Side-chain chemistry of a nanobody against a DUF2732 family protein

How can a nanobody grip a helical surface where oily and charged side chains lie side by side? Burying the first kind is usually favorable, while burying the second is costly without a polar partner. The target posing this problem is a DUF2732 family protein from Yersiniaceae.

Target sequence: MMQKLTQPVRNSHSVDSVLLALNAARLDERKNAAAFFSSRLEVIACYITKRALTGIEAAEALRLEAERIQNETREMN

Starting nanobody: QLQLVESGGGLVQAGGSMRLSCAASRNLEMIYAGWHRQAPGKQRELVAKIIDDRTNYADSVKGRFTISRDNTKNTVYLQMNSLKVEDTAVYYCAAIFAEELGPYWGQGTQVTVSS

All structures and outcomes here are computed from models of the interface, not measured. Numbering runs sequentially along each chain, not by an antibody scheme. Each step is compared with the template, the best design so far.

Problem: Step 1 is E99D+P103R, in CDR3. Binder E99 grazes target R51, and P103 rests on target R40 and E72. Does predicted binding get better or worse?

Solution: Worse, most likely, so the template stays. The variant cannot be placed reliably. Arginine may be repelled by target R40, but neither substitution is tested alone.

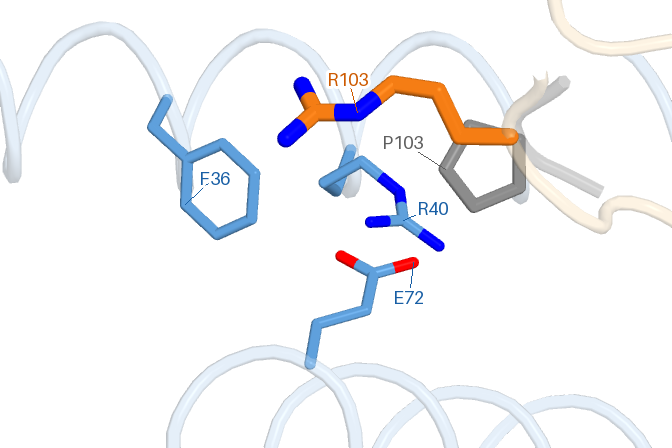
P103R is shown with target F36, R40 and E72, the old side chain in gray, the new in orange and the target's residues in blue. Here and below, any dashes link polar atoms that lie close in one sampled model; the text follows the consensus of the predictions, so the two can differ.

Problem: Step 2 differs from the template only by L101Q, replacing a CDR3 leucine that lies against target Y47. How does the modelled affinity compare?

Solution: It is predicted to be far lower, and leucine stays. No dependable pose emerges. A polar amide is probably a poor substitute for hydrocarbon against the tyrosine ring.

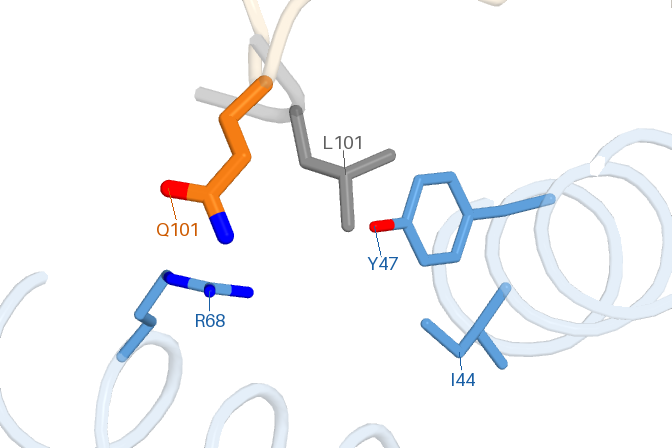
L101Q is shown with target I44, Y47 and R68.

Problem: Step 3 is I51M+R54N, in CDR2. Binder I51 contacts target S39, E42 and V43, while R54 just reaches E42. Is an improvement predicted?

Solution: No, a setback, and both are dropped. The pose is uncertain. Flexible methionine may fit less snugly than isoleucine, or losing a positive charge near target E42 may hurt.

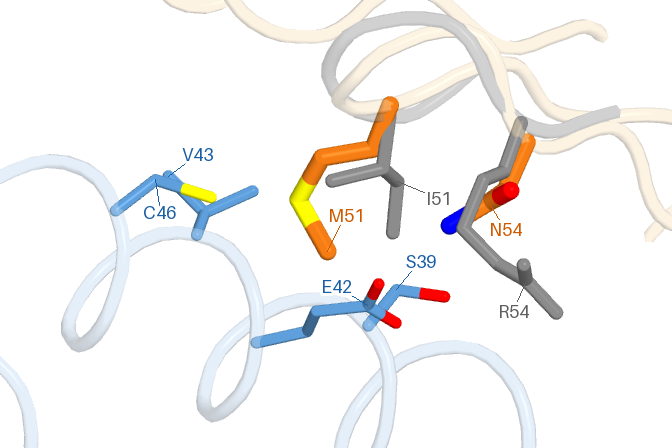
I51M+R54N is overlaid on the earlier design's pose, with target S39, E42, V43 and C46.

Problem: Step 4 is A98Y+L101Y, in CDR3. The backbone of binder A98 hydrogen-bonds to target R51, and L101 touches target Y47. True or false: predicted binding weakens.

Solution: False; computed binding barely shifts, and the template stands. Binder Y98 keeps the hydrogen bond and meets target Y47 and K50, while Y101 spreads over target V43, I44, Y47, E65 and R68. Binder E29 stops packing against K50. The cost of shielding charged groups from water may offset the wider contact.

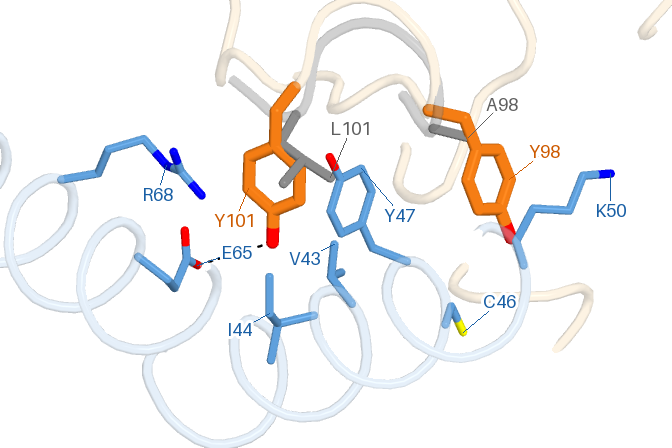
A98Y+L101Y is shown with target V43, I44, C46, Y47, K50, E65 and R68.

Problem: Step 5 is Y32V+L101Y. Binder Y32, in CDR1, covers target F36, S39 and V43, and L101 touches target Y47. Is predicted binding enhanced?

Solution: No, the model has it greatly diminished, and the pair is dropped. There is no trustworthy pose. Since L101Y is tolerated in step 4, suspicion falls on Y32V, as valine is probably too small to replace the ring.

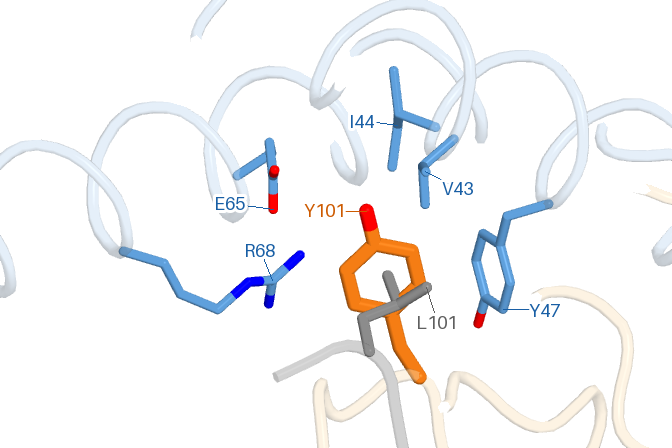
L101Y is shown with target V43, I44, Y47, E65 and R68.

Problem: Step 6 is I31Q+L101I. Binder I31, in CDR1, nestles among target V43, C46, Y47 and K50, and L101 shares Y47. Should binding be expected to get better or worse?

Solution: Far worse, by prediction, so neither is kept. The variant finds no settled position. Glutamine may be too polar for this largely oily patch, and isoleucine's branching may also misfit at 101.

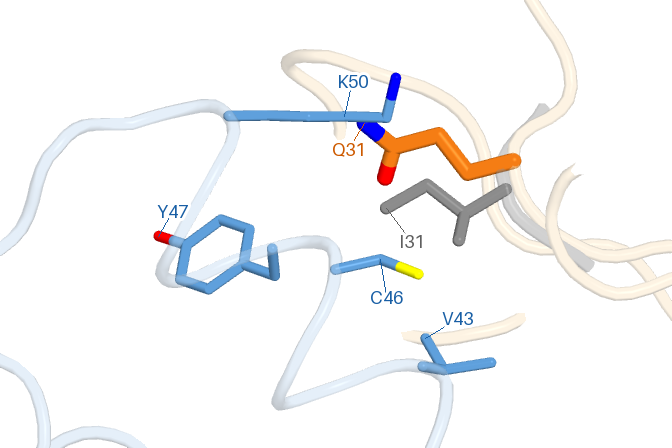
I31Q is overlaid on the earlier design's pose, with target V43, C46, Y47 and K50.

Problem: For step 7, imagine I51F+L101M. Binder I51 sits on target S39, E42 and V43, and L101 on target Y47. How does the expected affinity compare?

Solution: Computed affinity is far lower, leaving the template unchanged. No reliable contacts can be read. Both newcomers are hydrophobic, which suggests a problem of shape, perhaps phenylalanine crowding the helix.

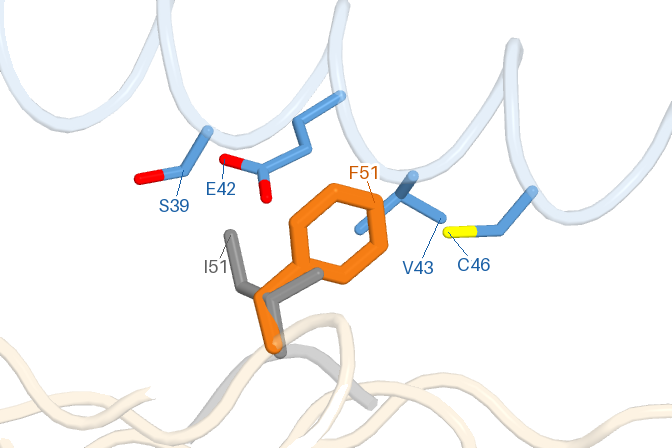
I51F is overlaid on the earlier design's pose, with target S39, E42, V43 and C46.

Problem: Step 8 is I51V+E99F. Binder I51 contacts target S39, E42 and V43, while E99 skims target R51. Is this predicted to improve on the template?

Solution: No, it falls far behind and is discarded. Its placement is unclear. Valine may leave a gap, or removing an acid near target R51 may cost some attraction; the two cannot be separated.

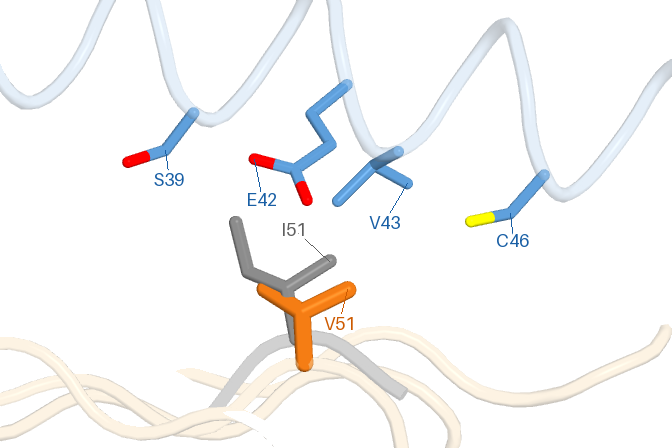
I51V is overlaid on the earlier design's pose, with target S39, E42, V43 and C46.

Problem: Step 9 is A98Y alone, where the binder's backbone hydrogen-bonds to target R51. True or false: the modelled binder becomes weaker.

Solution: False; predicted binding hardly moves, and alanine stays. Tyrosine keeps the bond and leans on target Y47 and K50, but binder E29 again loses its packing on K50. One contact may simply replace another.

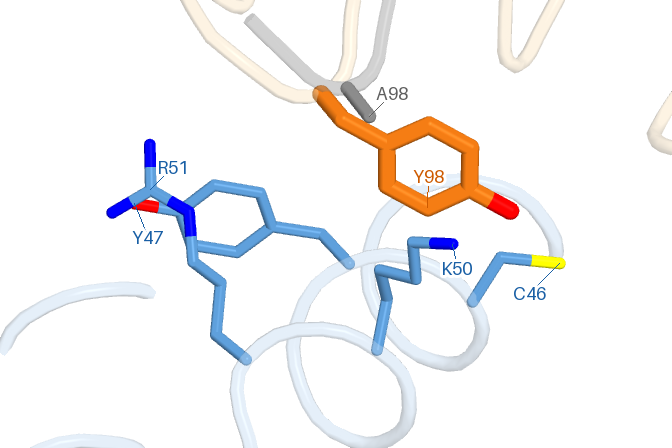
A98Y is shown with target C46, Y47, K50 and R51.

Problem: Step 10 is A98L, replacing the same alanine with its backbone bond to target R51. Is computed binding enhanced?

Solution: Yes, predicted binding is enhanced, and A98L enters the template. Leucine retains the bond and packs against target Y47, K50 and R51. Unlike tyrosine, it seems to add contact without displacing binder E29.

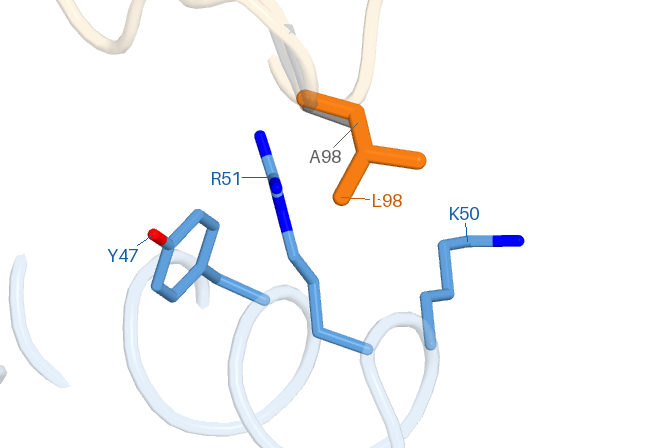
A98L is shown with target Y47, K50 and R51.

Problem: Step 11 is I31L+G102R. Binder I31 touches target V43, C46, Y47 and K50, while G102, in CDR3, only brushes target R40, R68 and E72. Is predicted binding better or worse?

Solution: Better, most likely, and both carry forward. Binder L31 keeps all its partners except C46, and R102 only skirts target R68 and E72. Binder Y32 and H36 gain packing on target F36, though binder D52 loses a salt bridge to target K50. Replacing flexible glycine may steady the loop, but the contacts do not establish the cause.

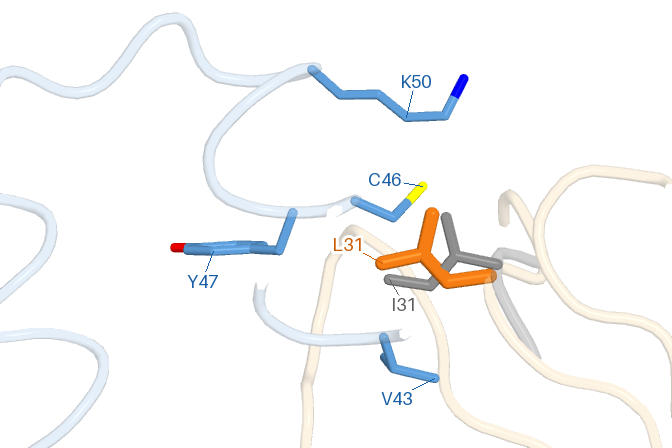
I31L is shown with target V43, C46, Y47 and K50.

Problem: Step 12 applies L101Q to this template, where the leucine contacts target Y47 and R68. How does the modelled affinity compare?

Solution: It is predicted to be lower, so leucine remains. Glutamine still touches Y47 and makes a backbone hydrogen bond to R68, but binder Y32 and H36 lose target F36, and L98 loses target K50. A nonpolar residue here apparently helps seat the wider interface.

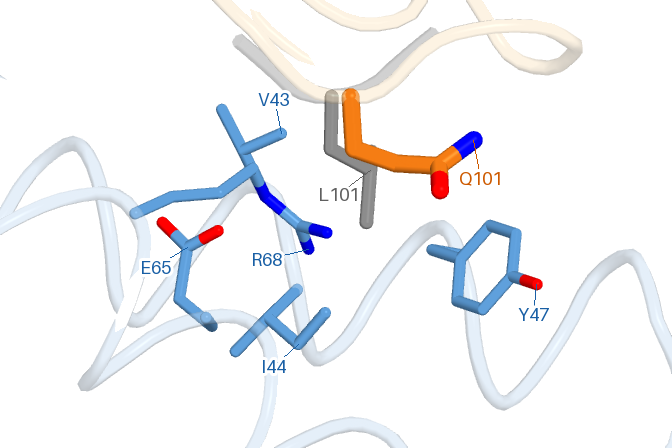
L101Q is shown with target V43, I44, Y47, E65 and R68.

Problem: Step 13 is I96E+P103R, in CDR3. Binder I96 touches target V43, and P103 lies against target F36, R40 and E72. Does the model predict an improvement?

Solution: No, a move backward, and neither is retained. Binder E96 forms a salt bridge with target R40, but R103 puts a like charge beside that arginine, and binder Y32 and H36 lose contact with F36. The ion pair probably cannot repay the repulsion and lost packing.

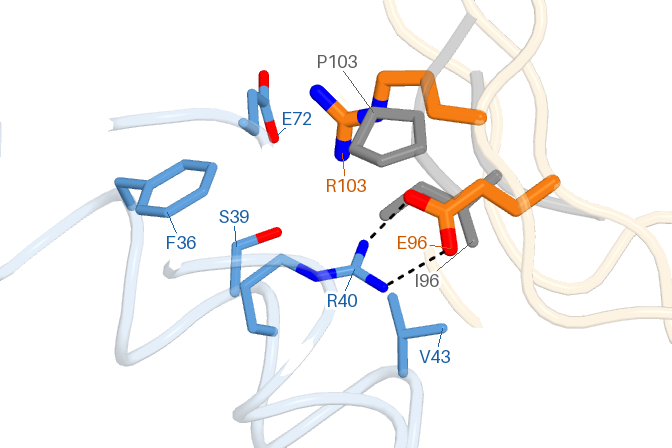
I96E+P103R is shown with target F36, S39, R40, V43 and E72.

Problem: Step 14 is T55I+L98A. Binder T55, in CDR2, has no consistent target contact; L98 touches target Y47, K50 and R51, with a backbone bond to R51. True or false: predicted binding weakens.

Solution: False, it is predicted to strengthen, and this becomes the template. Binder I55 also lacks steady contact, and A98 touches only Y47. Binder E29 moves its salt bridge from target K50 to R51, while binder D52 pairs with K50. That rearrangement may help, but leucine beats alanine in step 10, so an indirect effect of T55I or the changed background may be involved.

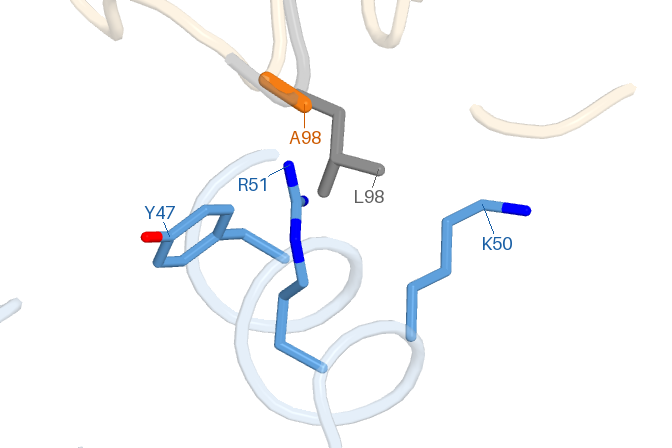
L98A is shown with target Y47, K50 and R51.

Problem: Step 15 is L31I+R102D. Binder L31 rests on target V43, Y47 and K50, and R102 lies at the fringe of target R40, R68 and E72. Is modelled binding enhanced?

Solution: No, it is predicted to fall sharply, and the template holds. Binder I31 adds target C46 and D102 forms a salt bridge with target R68, yet binder Y32 loses target F36 and S39. The new ion pair may pull the binder out of position.

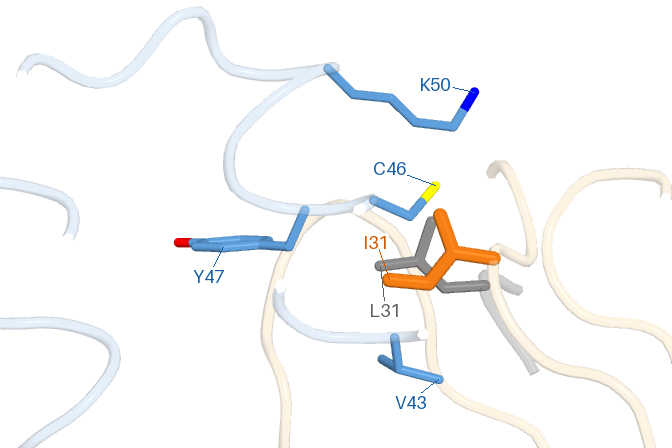
L31I is shown with target V43, C46, Y47 and K50.

Problem: Step 16 is L31I alone, replacing the leucine on target V43, Y47 and K50. Does predicted binding get better or worse?

Solution: Most likely neither, so leucine stays. Isoleucine contacts target V43, C46 and Y47. The isomers seem interchangeable, which points to R102D for the loss in step 15 and, less directly, to G102R for the gain in step 11.

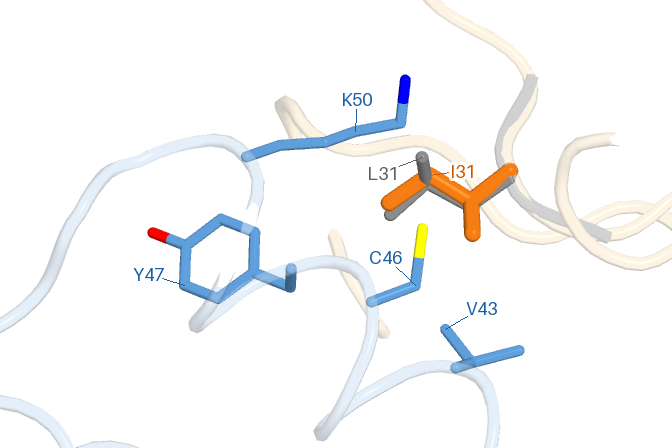
L31I is shown beside target V43, C46, Y47 and K50.

The best design is that of step 14, carrying I31L+T55I+G102R, with position 98 back at alanine. It is predicted to bind far better than the start, with moderate confidence in its modelled interface.

Final nanobody: QLQLVESGGGLVQAGGSMRLSCAASRNLEMLYAGWHRQAPGKQRELVAKIIDDRINYADSVKGRFTISRDNTKNTVYLQMNSLKVEDTAVYYCAAIFAEELRPYWGQGTQVTVSS

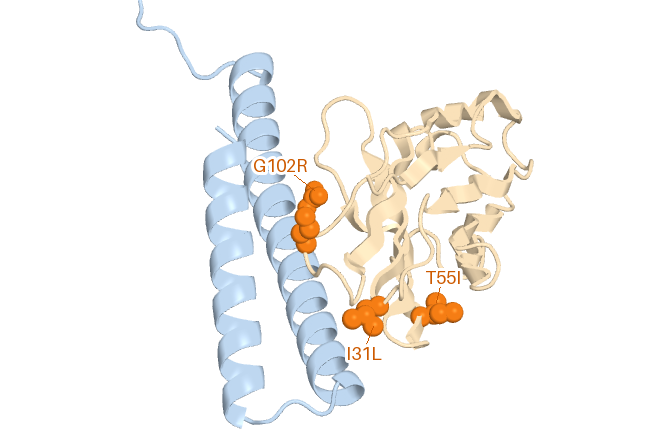
The whole final complex is shown with the target pale blue, the binder pale orange and side chains differing from the start as orange spheres.

The predictions favor a nonpolar core over target F36, V43 and Y47. On the binder, that means leucine or isoleucine at 31, tyrosine at 32, isoleucine at 51 and 96, leucine at 101 (tyrosine also appears tolerated) and proline at 103, with framework H36 and W105 against target F36. Alanine or leucine can serve at 98, depending on the background.

Around this core they favor complementary charges, pairing binder E29, D52 and R54 with target R51, K50 and E42 respectively. Binder R102 and I55 accompany gains despite little direct contact. The clearest things to avoid are glutamine at 101 and aspartate at 102. On the weaker evidence of paired substitutions, the predictions also disfavor polar residues at 31 or 96, a small residue at 32, reshaping 51, and arginine at 103 beside target R40.